# Editing a nanobody against a heavy-metal-associated domain

The target is a heavy-metal-associated domain-containing protein from Flavobacteriaceae, or possibly one domain of it: MKATAKIEKLNSDKCKRVIVRNLSRILEIKILEVDPKSNTLSFVYKSVKALNKVKRELRRIGFPIEKSFIKENTPEVSF

The binder starts as this nanobody (VHH): QWQLVESGGGLVQAGGSLRLSCTASGFTIKNLLMAWYRQTAGNEREWVAFINRFGFKLYAKSVKGRFTISRDNAKNTVYLQMNSLKPEDTAVYYCATDPLYYDDDDEYWYWGQGTPVTVSS

In silico complex, binder last:
């Protein structure tokens, strides 16, 4: 499963570094893209529990997902 | 107990290349975020690159396109391939890891001793 999230405060290279460091501690996800130009984070997750860990960690470090969260159904194809 | 040992630094002419290595002992890197930082005299350490356990890579703007971070978990080693070197790349280069302990201090890292790189014109 792939998530694409809009994060208003993801707007600089420093923000990318903080997000990548902290989300890399979550072993159940794979980061795909962190783009401050579009304020967008994309990642692969395998369970609702993993998704909720990402949401909680992003809130903790000061990068909450905007009220609209985009979920995409992704075929089970390796990246 | 934990040890990170950098190697491969030295003197190189501008436009040249170097490959840095960092080998861990006392722990395995396979699940850890690994990083390179660099430091010039009188300045704070500057972030250069990250690589996470899945191989997701992130670079500072000043090195993107010239430097490549990689890892070999079987050798417990992380690398920094530095191409098209500039005098501005002159620094002591540090290998680092973010341990799996959640700490409120974003600046907490485990550091190697550093390897000096000098780029002459």

The site centers on an arginine-rich target helix spanning Lys16 to Arg25, followed by a loop carrying Leu27 and Ile29 and a strand beginning at Lys30. The binder's CDR2 covers the hydrophobic side of this surface, while its acidic CDR3 faces target Arg21, Arg25 and Arg60.

Numbering is sequential along each chain and follows no antibody scheme. All structures are modeled, so every effect on binding is a prediction rather than a measurement. Edits are always to the binder, and each variant is built on and compared with the reference, the best design so far.

## Glu107Val

Glu107 in CDR3 only grazes target Arg21. Replacing it with valine is expected to leave affinity about the same, and the edit is not kept. Val107 makes no lasting contact, and the glutamate probably contributes little to begin with.

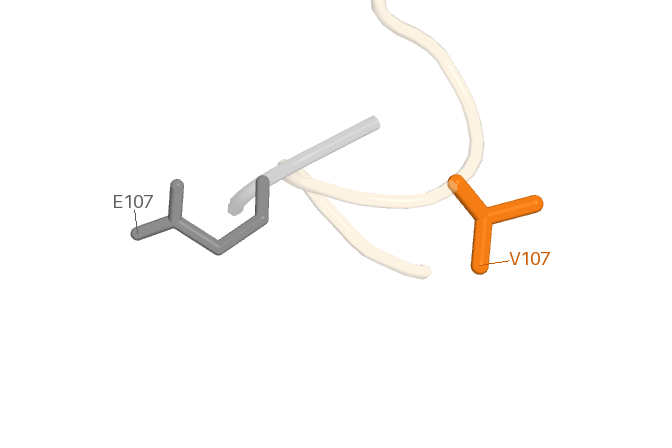
Glu107Val, with the old binder laid onto the new pose, the old side chain in gray and the new in orange; target residues, blue in other close-ups, are too distant to draw. Only one of the repeated predictions is pictured each time, with dashes for its possible hydrogen bonds; some don't hold up in repeat predictions, and the text doesn't count them.

## Leu100Val/Tyr102Asp/Trp109Tyr

In CDR3, Leu100 has no stable partner, Tyr102 rests on target Arg25 and hydrogen-bonds to its backbone, and Trp109 lies against target Arg21. Together the edits are expected to reduce affinity sharply. The variant cannot be placed reliably, so its contacts are unknown. Losing aromatic surface against the two arginines is one plausible cause.

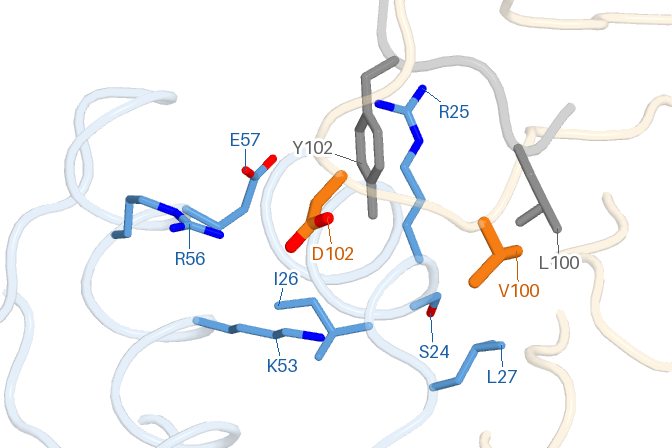
Leu100Val and Tyr102Asp laid onto the earlier design's pose, near target Arg25, Ile26 and Lys53.

## Arg53Ile/Phe54Glu/Asp104Gln

Arg53 in CDR2 touches target Leu27 and hydrogen-bonds to its backbone, and neighboring Phe54 covers target Ile29 and Lys30. Asp104 in CDR3 forms a salt bridge with target Arg60. A large reduction in affinity is expected, and no dependable pose emerges. The edits remove a hydrogen-bond donor, an aromatic ring and an ion pair at once, and any of these losses could matter.

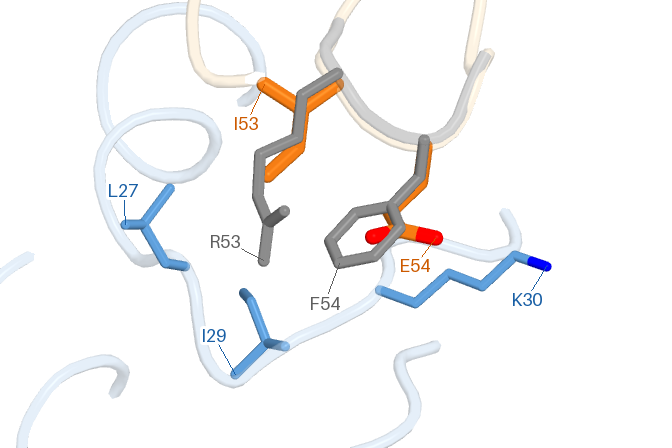
Arg53Ile and Phe54Glu beside target Leu27, Ile29 and Lys30.

## Phe54Trp/Phe56Leu/Tyr102Leu

Binder Phe54 meets target Ile29 and Lys30, Phe56 in CDR2 sits on target Val20, Ile31 and Leu32, and binder Tyr102 engages target Arg25. This combination is expected to reduce affinity greatly, and its binding geometry is uncertain. All three replacements are hydrophobic, which suggests that shape or the tyrosine's hydrogen bond matters beyond hydrophobicity.

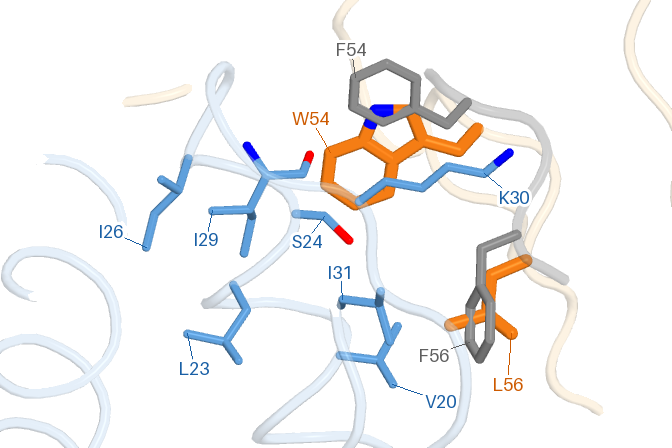
Phe54Trp and Phe56Leu with target Val20, Ile29, Lys30 and Ile31.

## Leu58Thr

Leu58 in CDR2 leans on Lys16 and Val20 of the target helix. Threonine here is expected to reduce affinity severely. No trustworthy pose is available, but a shorter, polar, beta-branched side chain probably covers the valine and the lysine's aliphatic stem less well.

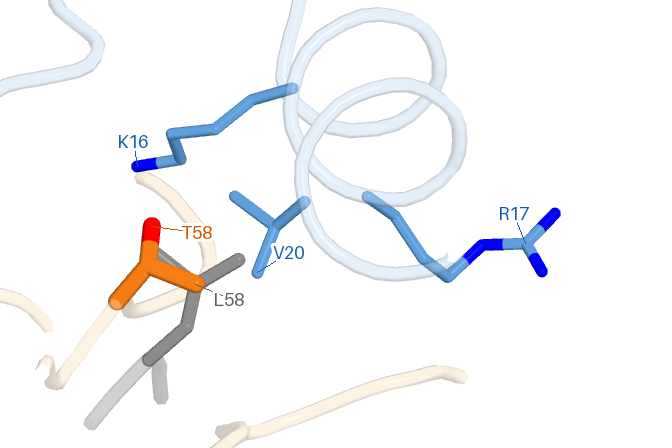
Leu58Thr next to target Lys16, Arg17 and Val20.

## Phe56Ile/Tyr101Asn/Tyr108Phe

Binder Phe56 occupies the target patch of Val20, Ile31 and Leu32. In CDR3, Tyr101 brushes target Arg25, and Tyr108 hydrogen-bonds through its backbone to target Arg21. The expected result is a steep reduction in affinity, with the complex left unresolved. Phenylalanine retains the backbone groups at 108, so the lost ring at 56 is a likelier suspect, though it is not tested alone.

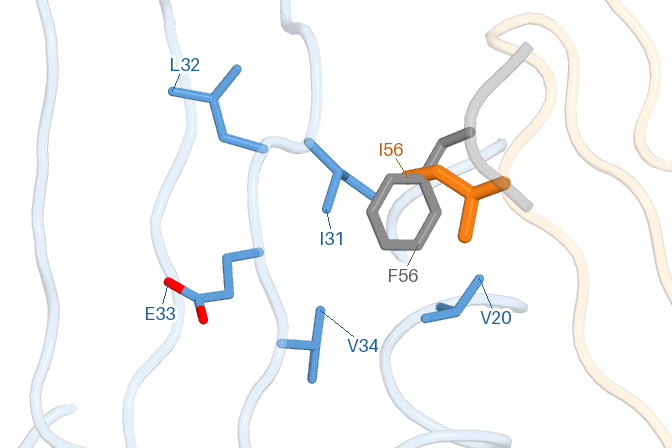
Phe56Ile with target Val20, Ile31, Leu32 and Val34.

## Leu100Gly

Leu100 sits in CDR3 without a persistent target contact. Removing its side chain is expected to enhance affinity, and this variant becomes the reference. Gly100 only skims target Arg25, too little to explain the gain. Glycine may let the loop adopt a backbone shape that fits the helix better.

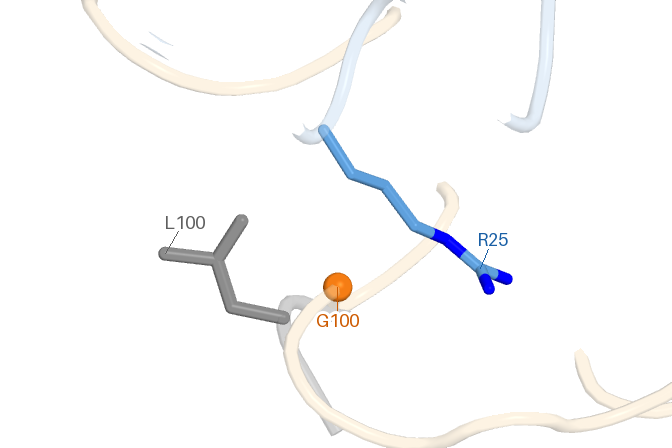
Leu100Gly beside target Arg25.

## Asp103Glu/Asp104Trp/Trp109Glu

In the new reference, neither Asp103 nor Asp104 of CDR3 holds a steady contact, while binder Trp109 still lies against target Arg21. These edits are expected to reduce affinity substantially, and they yield no credible pose. Losing the indole beside the arginine may be responsible, as may the added bulk at 104.

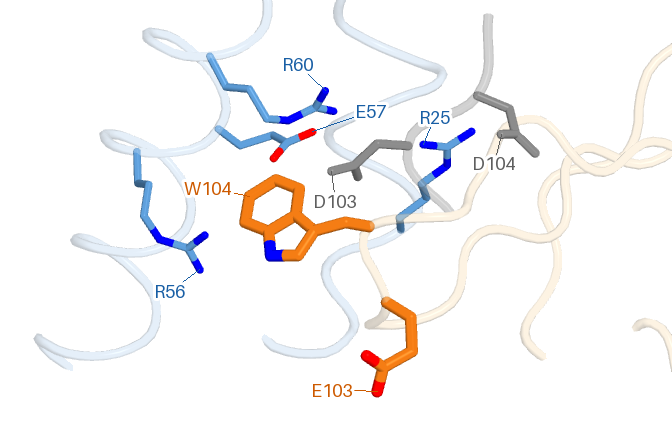
Asp103Glu and Asp104Trp laid onto the earlier design's pose, with target Arg25, Arg56, Glu57 and Arg60.

## Phe54Trp/Phe56Leu/Leu58Val

These three CDR2 residues form a hydrophobic row running from target Ile29 and Lys30, across Ile31 and Leu32, to Val20 and Lys16. Reshaping the whole row is expected to reduce affinity markedly. The new contacts cannot be assigned, but enlarging one side chain while shrinking two probably spoils the fit.

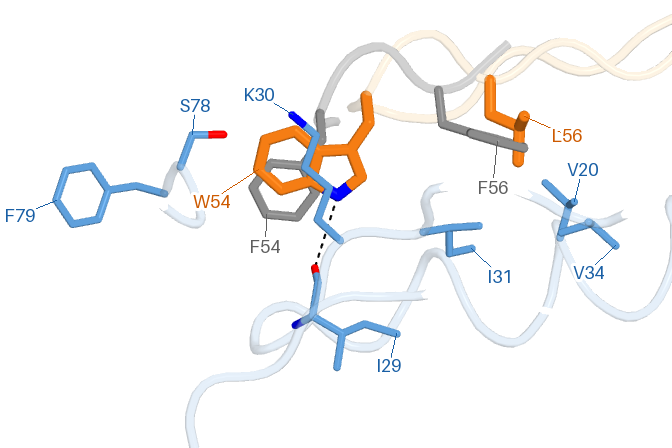
Phe54Trp and Phe56Leu among target Val20, Ile29, Lys30, Ile31 and Val34.

## Phe50Tyr/Tyr101Asp/Glu107Asp

Phe50 in CDR2 lies against target Arg17 and Arg21. In CDR3, Tyr101 now has no regular partner, and Glu107 lightly touches target Arg21. The variant is expected to enhance affinity and becomes the reference, carrying Leu100Gly with it.

Binder Tyr50 keeps both arginine contacts and adds target Val20. Binder Asp107 forms a salt bridge with target Arg21, and binder Asp101 just reaches target Arg25. Elsewhere, Asn31 in CDR1 gains target Leu27, and binder Tyr102 settles against target Ile26 and Lys53. Better charge pairing and broader packing may both contribute, though the edits are not separated here.

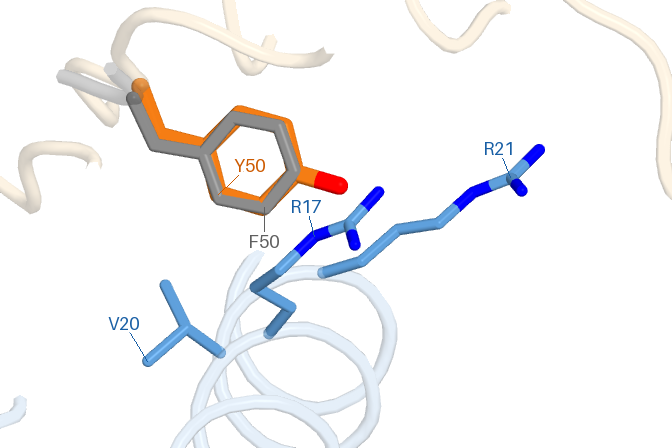
Phe50Tyr with target Arg17, Val20 and Arg21.

## Phe56Leu/Gly100Tyr/Tyr108Glu

Binder Phe56 now spans target Val20, Ile31, Leu32 and Val34, while binder Gly100 and Tyr108 make glancing contact with target Arg25 and Arg21, respectively. Reduced affinity is expected, so the reference stands.

Leu56 retains only target Val20 and Ile31. Tyr100 packs against target Arg25, and binder Asp107 adds a backbone hydrogen bond to target Arg21. However, binder Asp104 and Asp106 lose their backbone hydrogen bonds to target Arg25, and binder Asp98 stops packing against target Arg21. Thinner strand coverage and a shifted CDR3 seem to outweigh the gains.

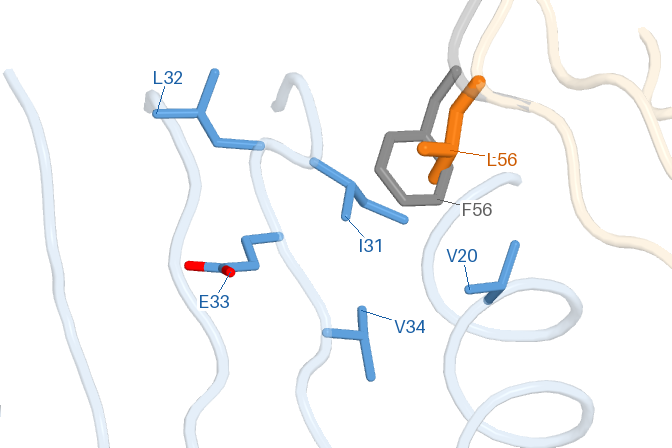
Phe56Leu facing target Val20, Ile31, Leu32 and Val34.

## Leu58Val

Binder Leu58 still contacts target Lys16 and Val20. Shortening it to valine is expected to reduce affinity. Val58 keeps both partners, but contacts shift elsewhere: binder Tyr37 gains a hydrogen bond to target Arg17, among other additions, while binder Asn31, Asp98 and Asp106 lose interactions. Together with the threonine result, this suggests that leucine's reach suits the position better than a short, beta-branched side chain.

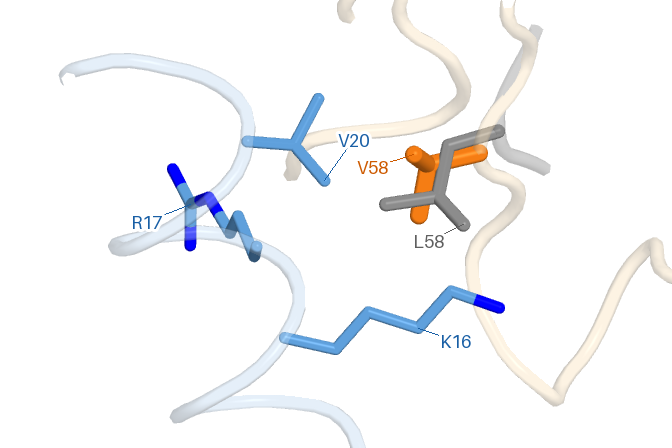
Leu58Val alongside target Lys16, Arg17 and Val20.

## Tyr108Asp

Tyr108 in CDR3 has only marginal contact with target Arg21. Aspartate is expected to reduce affinity heavily. Asp108 finds no stable partner, and although binder Tyr37 gains a hydrogen bond to target Arg17, binder Asp98 loses its packing and Asp106 its backbone hydrogen bond. The direct contacts do not explain so large an effect, so the tyrosine may support the loop's shape.

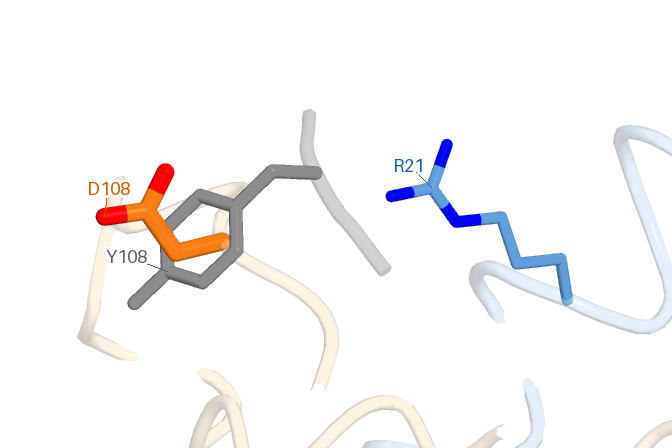
Tyr108Asp near target Arg21.

## Arg53Gln

Binder Arg53 rests against target Leu27 and donates a hydrogen bond to its backbone. With glutamine, expected affinity is essentially unchanged, and the reference keeps arginine. Gln53 preserves the packing and bonds to the backbone of target Ser24 instead, while binder Tyr102 gains a hydrogen bond to target Arg56. The positive charge appears dispensable.

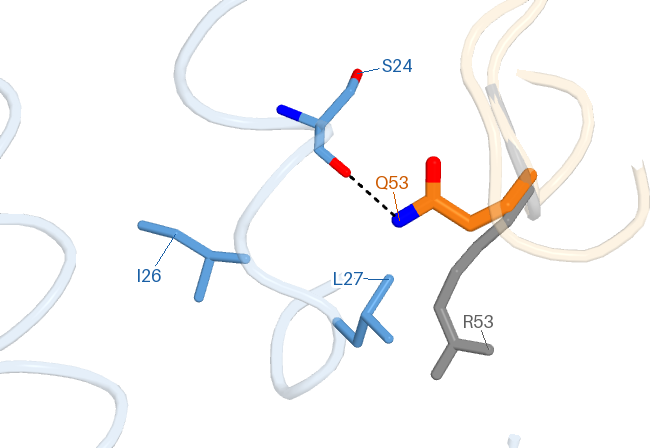
Arg53Gln with target Ser24, Ile26 and Leu27.

## Asp107Gly

Binder Asp107 forms a salt bridge with target Arg21. Glycine is expected to reduce affinity strongly. Gly107 merely brushes target Arg21 and Arg25, and binder Asp104 and Asp106 lose their backbone hydrogen bonds to the latter. Since the earlier glutamate could be replaced at no apparent cost, the shorter aspartate probably places its charge where it can anchor the loop.

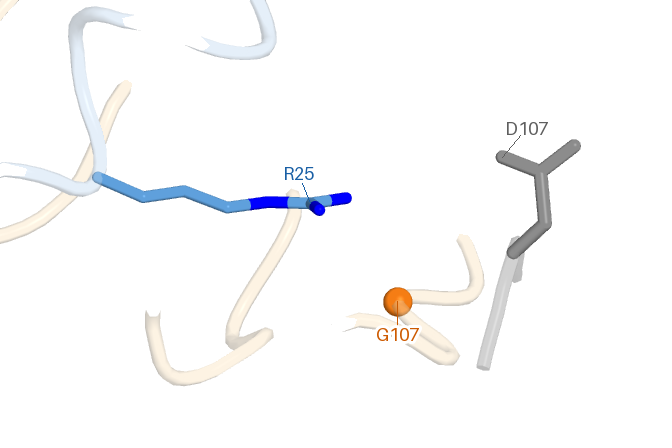
Asp107Gly near target Arg25, with the old binder laid onto the new pose.

## Tyr102Asp

Tyr102 in CDR3 packs against target Ile26 and Lys53. A large reduction in affinity is expected from this edit. Asp102 holds no lasting contact, and binder Asn31 and Asp98 lose their packing against target Leu27 and Arg21, respectively. Even on this basic surface, a small carboxylate apparently cannot replace the ring.

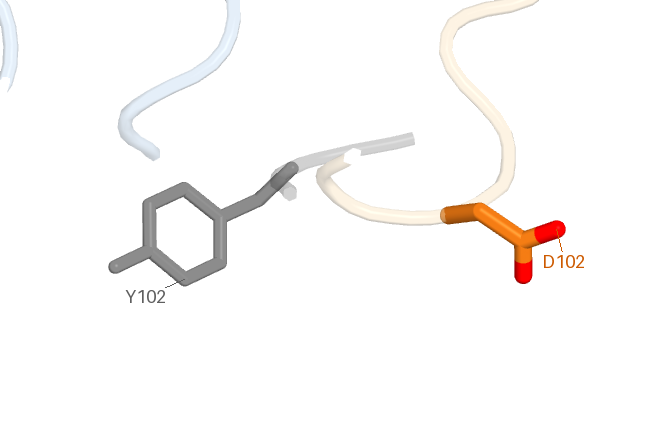
Tyr102Asp, with the old binder laid onto the new pose and no target residue close enough to draw.

## Phe50Tyr/Leu100Gly/Tyr101Asp/Glu107Asp

The best design overall carries these four edits: QWQLVESGGGLVQAGGSLRLSCTASGFTIKNLLMAWYRQTAGNEREWVAYINRFGFKLYAKSVKGRFTISRDNAKNTVYLQMNSLKPEDTAVYYCATDPGDYDDDDDYWYWGQGTPVTVSS

Together they are expected to enhance affinity greatly over the starting nanobody, though the modeled interface is only moderately confident.

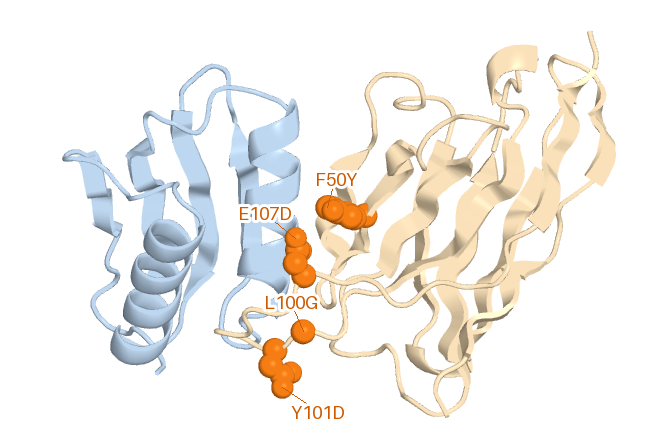
The whole final complex, with the target pale blue, the binder pale orange and side chains that differ from the start shown as orange spheres.

## What this target wants from a binder

The predictions favor a closely fitted hydrophobic CDR2: an aromatic ring at 50 over the target helix, Phe54 on target Ile29 and Lys30, Phe56 between helix and strand, and leucine at 58. Only Leu58 is supported by single edits, as the rings change only in combinations. Position 53 accepts arginine or glutamine, both able to pack and donate a hydrogen bond.

In CDR3, the predictions favor precisely placed acids. Binder Asp98 pairs with target Arg21 and Arg25, binder Asp107 with target Arg21, and binder Asp103 with target Arg56, while the backbone at 104 and 106 holds target Arg25. Around these sit glycine at 100, tyrosines at 102 and 108, and Trp109 against target Arg21.

The models argue against short, beta-branched residues at 58, removing Asp107, and trading Tyr102 or Tyr108 for aspartate. Negative charge appears useful where it reaches an arginine, but it does not make up for lost packing or loop support.